# Side-chain swaps in a minibinder against a DUF1273 protein

The target was a DUF1273 domain-containing protein from Eubacteriales.

Target sequence: MTERTCCVTGHREIPADKWEETRRALALEIDRAIEDGYVCFLSGFAEGADMLFASLVLERAKTNPEIRLEAAIPFRGRIQTLQRKPETTDLLNGCAEVHVLSKRYSPGVYSHRNRFMIGRSQRVLAIYDGRQSGGTFSTIQMALKFGRELRIIATGDLDALPQPSPSARRN

Starting minibinder: DDDDDDDDDDEEEEQEEFPAFYGENGGLIDDEMLDELEELLSLNFTVVADDPGIVRRIRIQMVLMRLFNLLRALRRQ

Predicted structure:
């Protein structure tokens, strides 16, 4: 790790009634990281939280040349998918670096991408609704395991989360 | 239906099975004990929320999940 890097994890969907609140909280945490000396901001370019983070970082990079957005892409084919939309293409073109972590899809490429992001980062911003399953929850647990500084932006109604049935889904 | 972040079919990753920490967890744990557990477990996190109940709920969840993962790691040795 050569520079102070802050990455993001979060859900692919942000509820519409929580969108502006979430945007403000994430913008404040990005500004906090900048004030704390973070210069590299790493997004996995998934829908939702990752795209919002990328957009907010690029806004700051327009007036602060020390701030850089980077992408962590799980496999090459994902680039073509992202390039189907002008808005995500513009975000990719704004990246100082695009890390493509595998030539093609295989089971585990997203987990590998998440491990790469946590491994490079000293701070992790998580947009998290309290669910105890899924990629965001798994990435939060990885950040805790590796001792990264984790800042959790809580969304959703944590008191109403249902009990999942993971064995039924796997069968 | 709150598993929408898992409905990405092109993300076929292996998921570790985690126990569900739903409902009232650690209702007997006060804030001082949470602070001590987080320090003992070397947890480095902050919950950004206005509602102290949400903050407390997530703090307990992180402590319990970390304890569970440490116990699993000890059994593998």
């Amino acid at each position: 790790m050569t520079e102070r890097t802050c990455c993001v994890t979060g859900h692919r969907e942000i509820p519409a009634d929580k969108w502006e609140e979430t945007r403000r909280a994430l913008a404040l945490e990005i500004d906090r990281a900048i004030e704390d000396g973070y210069v590299c901001f790493l997004s996995g370019f998934a829908e939702g939280a990752d795209m919002l983070f990328a957009s907010l970082v690029l806004e700051r990079a327009k007036t602060n040349p020390e701030i850089r957005l980077e992408a962590a892409i799980p496999f090459r084919g994902r680039i073509q998918t992202l390039q189907r939309k002008p808005e995500t293409t513009d975000l990719l073109n704004g990246c100082a670096e695009v890390h493509v972590l595998s030539k093609r899809y295989s089971p585990g490429v997203y987990s590998h991408r998440n491990r790469f992001m946590i491994g490079r980062s000293q701070r992790v911003l998580a947009i998290y609704d309290g669910r105890q399953s899924g990629g965001t929850f798994s990435t939060i647990q990885m950040a805790l395991k590796f001792g990264r500084e984790l800042r959790i932006i809580a969304t959703g109604d944590l008191d109403a989360l249902p009990q999942p049935s993971p064995s039924a889904r796997r069968n | 239906d709150d598993d929408d972040d898992d409905d990405d079919d092109d993300e076929e990753e292996e998921q570790e099975e985690f126990p569900a920490f739903y409902g009232e967890n650690g209702g007997l744990i006060d804030d001082e004990m949470l602070d001590e557990l987080e320090e003992l477990l070397s947890l480095n996190f902050t919950v950004v929320a206005d509602d102290p109940g949400i903050v407390r709920r997530i703090r307990i969840q992180m402590v319990l999940m970390r304890l569970f993962n440490l116990l699993r790691a000890l059994r593998r040795q």

All structures and binding effects described here were computed, not measured.

## Round 1: E17D+F18W+V48F

E17D+F18W+V48F was predicted to diminish binding greatly, so the starting design remained the template. In the binder's strand, Val48 had made backbone hydrogen bonds with target Ile152 and Ala154 while resting against Ile152 and Ile153. Binder Glu17 and Phe18, in the first helix, had made little or no contact. The variant could not be placed reliably on the target. An aromatic ring at position 48 may have crowded the paired strands, though that swap was not tested alone.

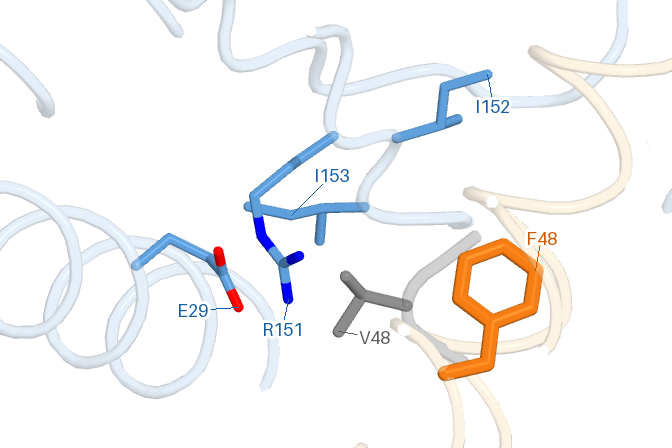
V48F overlaid on the earlier pose, with the old side chain gray, the new one orange, and target Glu29, Arg151, Ile152 and Ile153 blue. Here and below, any dashes link polar atoms that lie close in one sampled model; the text follows the consensus of the predictions, so the two can differ.

## Round 2: D8H+E13Q

D8H+E13Q left predicted binding about the same and was not kept. In the binder's N-terminal loop, Asp8 had formed a salt bridge with target Arg12. In a shifted pose, His8 hydrogen-bonded to target Tyr105 instead, perhaps an even trade. Binder position 13 had no consistent partner in either design.

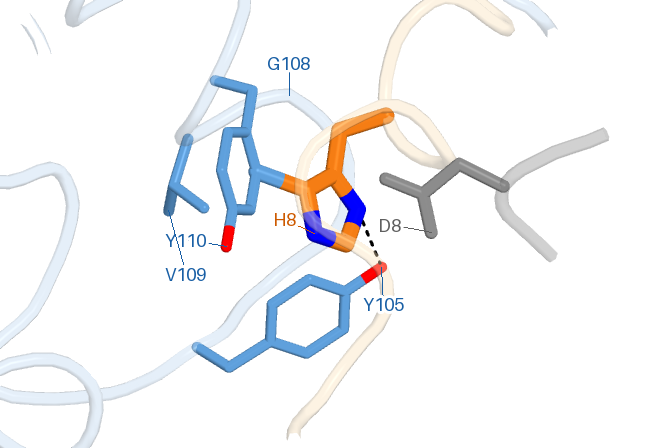
D8H overlaid on the new pose, near target Tyr105 and Tyr110.

## Round 3: E11M+N44K+V48I

With E11M+N44K+V48I, predicted binding was essentially unchanged, and the template stood. Binder Ile48 preserved the backbone hydrogen bonds and additionally reached target Glu29 and Arg151, while binder Thr46 gained a hydrogen bond to that arginine. Just before the binder's strand, Lys44 kept the backbone bond to target Leu150 but lost the packing against Arg148 and Glu149. Binder Met11 only grazed the target. Gains and losses may have cancelled.

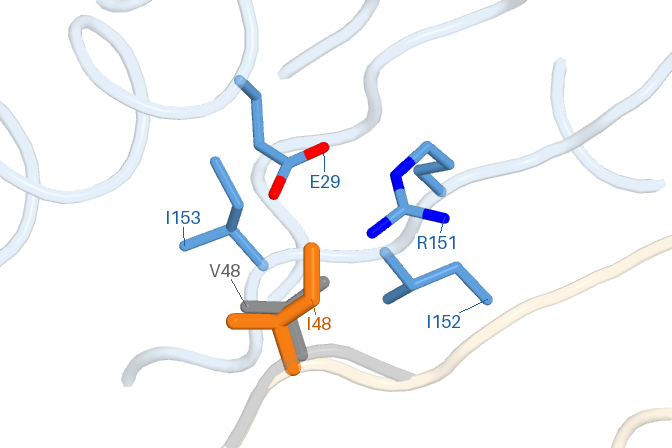
V48I beside target Glu29, Arg151, Ile152 and Ile153.

## Round 4: D5Y

The D5Y variant was a comparable predicted binder and was set aside. Asp5, in the binder's N-terminal loop, had only brushed target Arg12, and tyrosine found no lasting partner. A larger side chain generally adds little without a surface to cover.

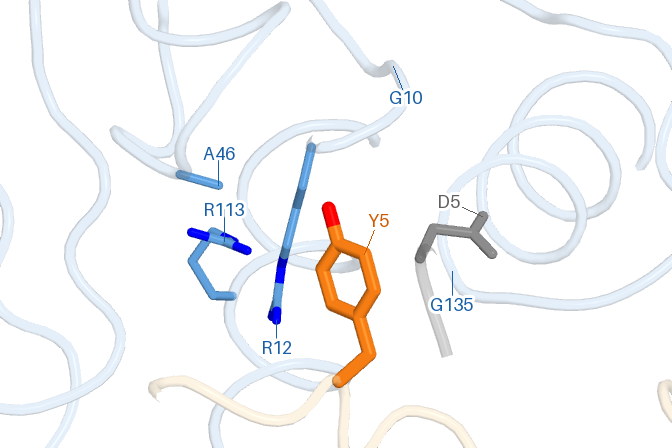
D5Y overlaid on the new pose, near target Arg12, Ala46 and Arg113.

## Round 5: D5W+V48H

D5W+V48H made predicted binding far weaker and was discarded. No dependable pose emerged. Since binder position 5 had accepted an aromatic residue in round 4, the likelier cause was the loss of Val48, although the two swaps were not separated. Histidine's polar ring plausibly suited target Ile152 and Ile153 less well than a branched aliphatic group.

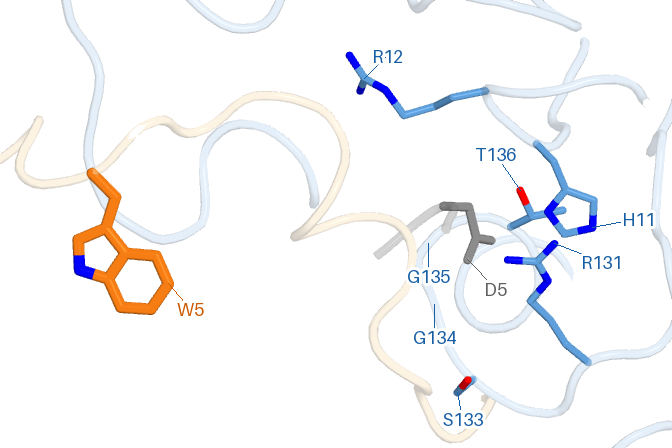
D5W overlaid on the earlier pose, near target His11, Arg12 and Arg131.

## Round 6: F45D

F45D alone gave a much poorer predicted binder, and the template was retained. Phe45, in the binder's strand, had lain against target Leu144 and Leu150. The variant had no reliable pose, probably because burying a carboxylate against two leucines would strip away its water without supplying a polar partner.

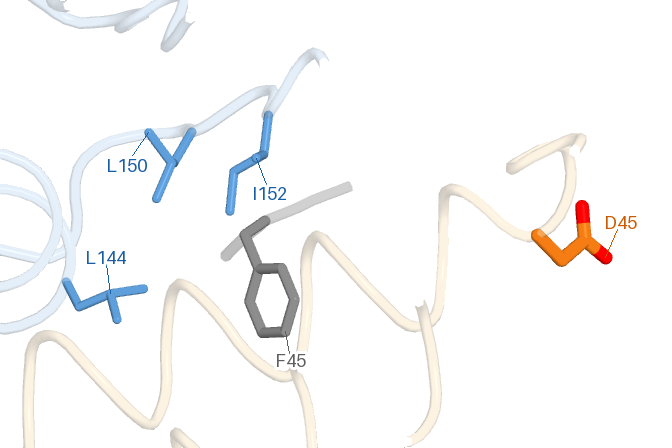
F45D overlaid on the earlier pose, beside target Leu144, Leu150 and Ile152.

## Round 7: D6A+D10G+N44D

The D6A+D10G+N44D variant was expected to be a far weaker binder and was dropped. Binder Asp44 lacked the backbone hydrogen bond that Asn44 had made to target Leu150, and binder Gln61 lost its bond to target Tyr128. In the shifted pose, binder Ala6 met target Tyr110, while binder Gly10 had no stable contact. Repulsion between Asp44 and target Glu149 was one possible cause, and glycine loosening the binder's first helix was another.

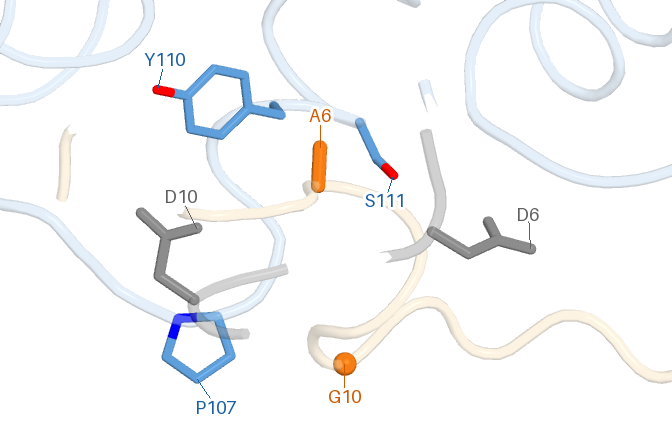
D6A+D10G overlaid on the new pose, near target Pro107, Tyr110 and Ser111.

## Round 8: F45V+V48I

F45V+V48I was predicted to boost binding, and this variant became the template. In the binder's strand, Val45 still touched target Leu150 but no longer reached Leu144, which binder Met65 in the third helix now covered. Binder Ile48 kept its backbone bonds and added contact with target Glu29, and binder Thr46 again hydrogen-bonded to target Arg151.

V48I had brought no net gain alongside different swaps in round 3. The smaller, still hydrophobic Val45 may have let the strand and helix settle better, but neither swap was tested by itself.

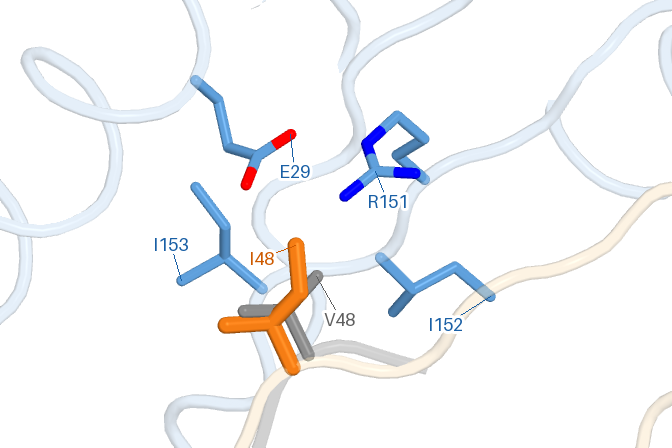
V48I with target Glu29, Arg151, Ile152 and Ile153.

## Round 9: D7E

Predicted binding held steady after D7E, which was not adopted. In the binder's N-terminal loop, Asp7 had skimmed target Gly135, whereas the longer glutamate lay against target Tyr110 in a shifted pose. A contact from this presumably mobile loop may have been worth little.

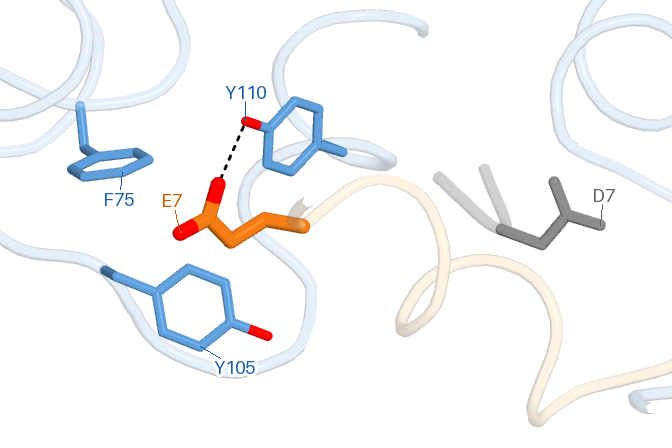
D7E overlaid on the new pose, near target Phe75, Tyr105 and Tyr110.

## Round 10: D3K+D6Q

D3K+D6Q had no clear effect on predicted binding, so the template stayed. Binder position 3 lacked a regular partner with either charge. Further along the loop, the backbone of Gln6 hydrogen-bonded to target Tyr110, and binder Glu12 also met target Gly134, but these additions brought no evident benefit.

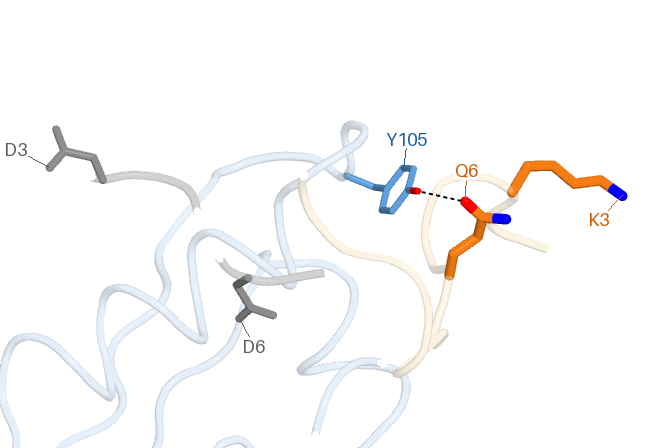
D3K+D6Q overlaid on the new pose, with target Tyr105.

## Round 11: Y22F+M65L+N69Q

Y22F+M65L+N69Q produced a better predicted binder, which took over as the template. In the binder's first helix, Tyr22 had lacked a stable contact in the preceding template, whereas Phe22 rested on target Gln132. In the third helix, Leu65 preserved methionine's contacts with target Phe137, Gln141 and Leu144.

One turn along that helix, Asn69 had scarcely reached target Gln141. Gln69, longer by one methylene, hydrogen-bonded to that residue's backbone and lay against target Lys145. Both the extra reach and the new aromatic packing could have helped, but their shares could not be separated.

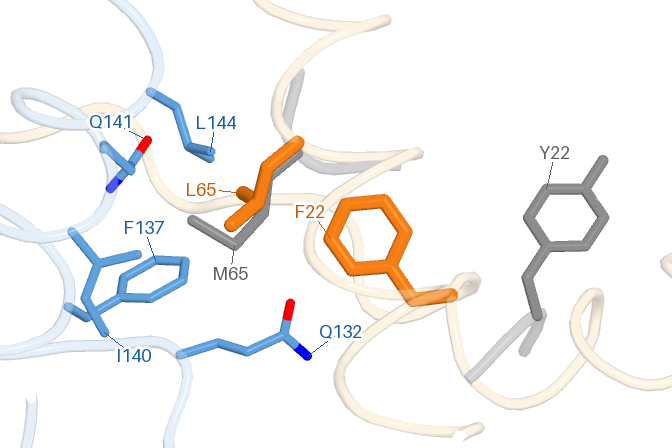
Y22F+M65L beside target Gln132, Phe137, Gln141 and Leu144.

## Round 12: D10K+E11T+F18V

The D10K+E11T+F18V variant was expected to bind about as well as the template and was not carried forward. These swaps in the binder's first helix removed faint contacts at positions 10 and 11, along with the packing of Phe18 against target Phe137. A new hydrogen bond from binder Gln69 to the backbone of target Lys145 may have compensated.

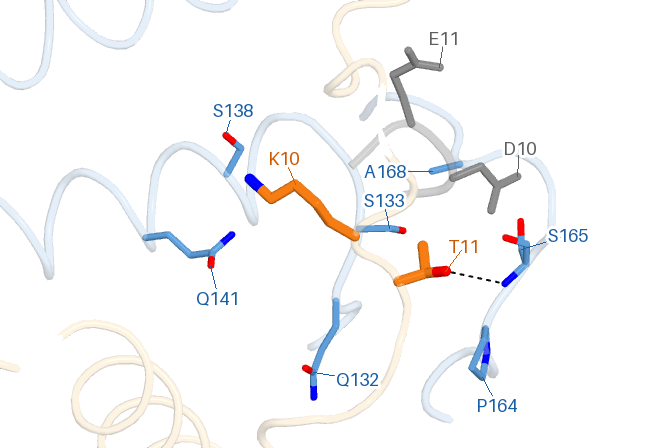
D10K+E11T overlaid on the new pose, with target Gln132, Ser133, Ser138 and Gln141.

## Round 13: P19R

Predicted binding was stronger with P19R, which entered the template. Pro19, in the binder's first helix, had made only glancing contact with target Gln132. Arginine lay against that residue and hydrogen-bonded to its backbone. As the pose shifted, binder Gln15 engaged target Phe137 and Gln141, and binder Phe22 reached target Gln163, although binder Arg57, Ile58 and Gln61 each gave up some packing.

This gain belonged to a single swap. It may have reflected both arginine's reach and the removal of proline, which lacks the amide hydrogen used in helical hydrogen bonding.

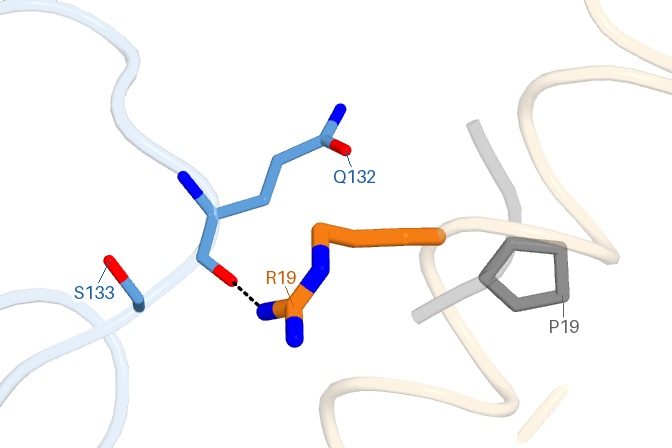
P19R beside target Gln132 and Ser133.

## Round 14: D3L+E14A+V45Q

D3L+E14A+V45Q was predicted to diminish binding sharply and was rejected. Binder Asp3 had hydrogen-bonded to the backbone of target Arg12, binder Glu14 had brushed target Gln141, and binder Val45 had covered target Leu150. The variant could not be positioned with confidence. A polar residue at position 45 was the leading suspect, given round 6, though the other swaps could have contributed.

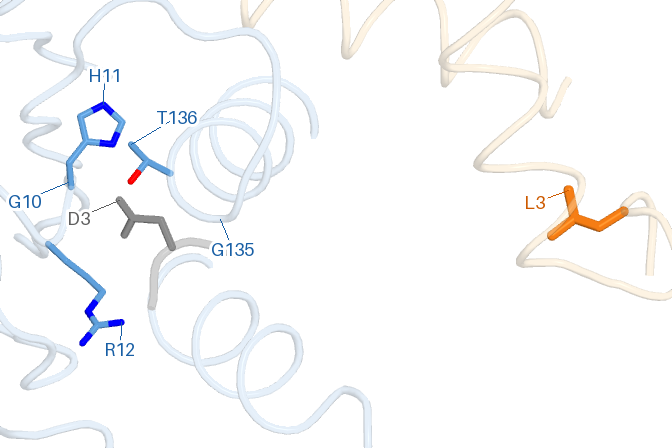
D3L overlaid on the earlier pose, near target His11, Arg12 and Thr136.

## Round 15: R19L+Q69E

R19L+Q69E yielded a poorer predicted binder, leaving the template in place. Binder Leu19 and Glu69 still touched target Gln132 and Lys145, respectively, but the hydrogen bonds to the target backbone at Gln132 and Gln141 were gone. Neither leucine nor charged glutamate has a side-chain donor, which plausibly explained the decline. Binder Phe18 and Phe22 also lost packing as the pose moved, while binder Arg57 and Gln61 gained contacts.

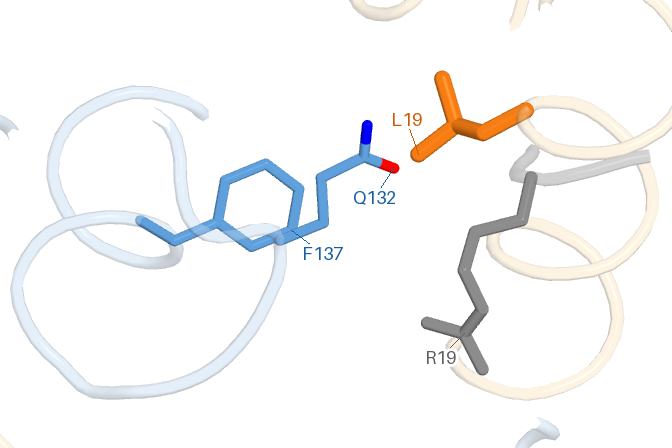
R19L overlaid on the new pose, beside target Gln132 and Phe137.

## Round 16: D4E+E14N+G27A

After D4E+E14N+G27A, predicted binding was much the same, and the swaps were not kept. In the binder's first helix, the added methyl of Ala27 allowed packing against target Pro164, while binder positions 4 and 14 stayed peripheral. Losses elsewhere, including the hydrogen bond from binder Gln15 to target Gln141, may have offset that contact.

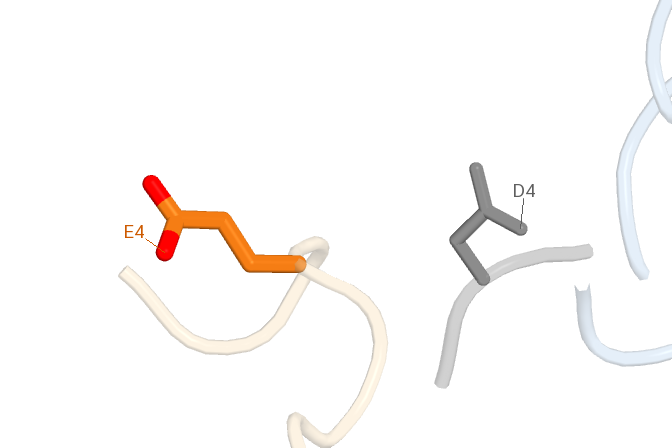
D4E overlaid on the new pose, with no target residue near enough to draw.

## Round 17: A49G+R57F

A49G+R57F gave an equivalent predicted binder and did not replace the template. In the binder's third helix, Phe57 kept arginine's contact with target Leu161 and added Gly130 and Leu158. Binder Gly49, just past the strand, lost a faint contact with target Ala154, and binder Phe22 and Ile48 shed some packing. The interface seemed to have been rearranged without net gain.

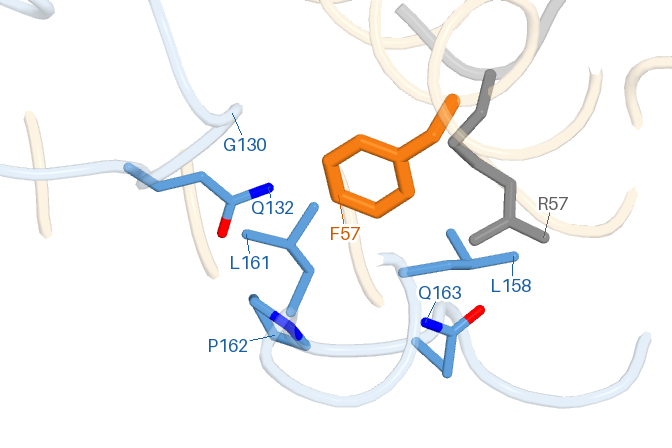
R57F among target Gly130, Gln132, Leu158 and Leu161.

## The final design

The best design was the template from round 13, carrying P19R+Y22F+F45V+V48I+M65L+N69Q. It was expected to be a far stronger binder than the starting design, and its interface was modelled with confidence.

Final sequence: DDDDDDDDDDEEEEQEEFRAFFGENGGLIDDEMLDELEELLSLNVTVIADDPGIVRRIRIQMVLLRLFQLLRALRRQ

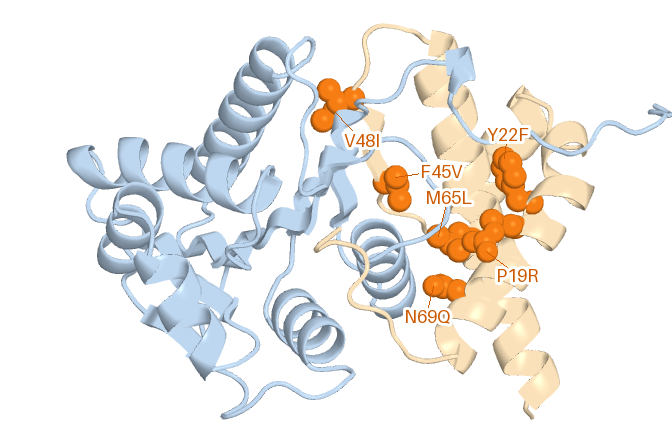
The final complex, with the target pale blue, the binder pale orange and side chains that differ from the start as orange spheres.

## What the predictions favored

The predictions favored pairing the backbone of binder residues 44, 46 and 48 with target Leu150, Ile152 and Ala154. Hydrophobic side chains suited binder positions 45 and 48, with valine and isoleucine the best combination tried. In the binder's third helix, Ile54, Ile58, Met62 and Leu65 covered hydrophobic target residues, and Gln61 supplied hydrogen bonds, though of these only position 65 was varied. Long hydrogen-bond donors were preferred at binder positions 19 and 69, where they reached the target backbone, and binder Phe22 added aromatic packing around target Gln132.

Swaps in the acidic N-terminal loop offered no predicted gain. The clearest thing to avoid was aspartate at binder position 45. Combined swaps also argued, less directly, against glutamine at 45, rings at 48, aspartate at 44 and removal of the donors at 19 and 69.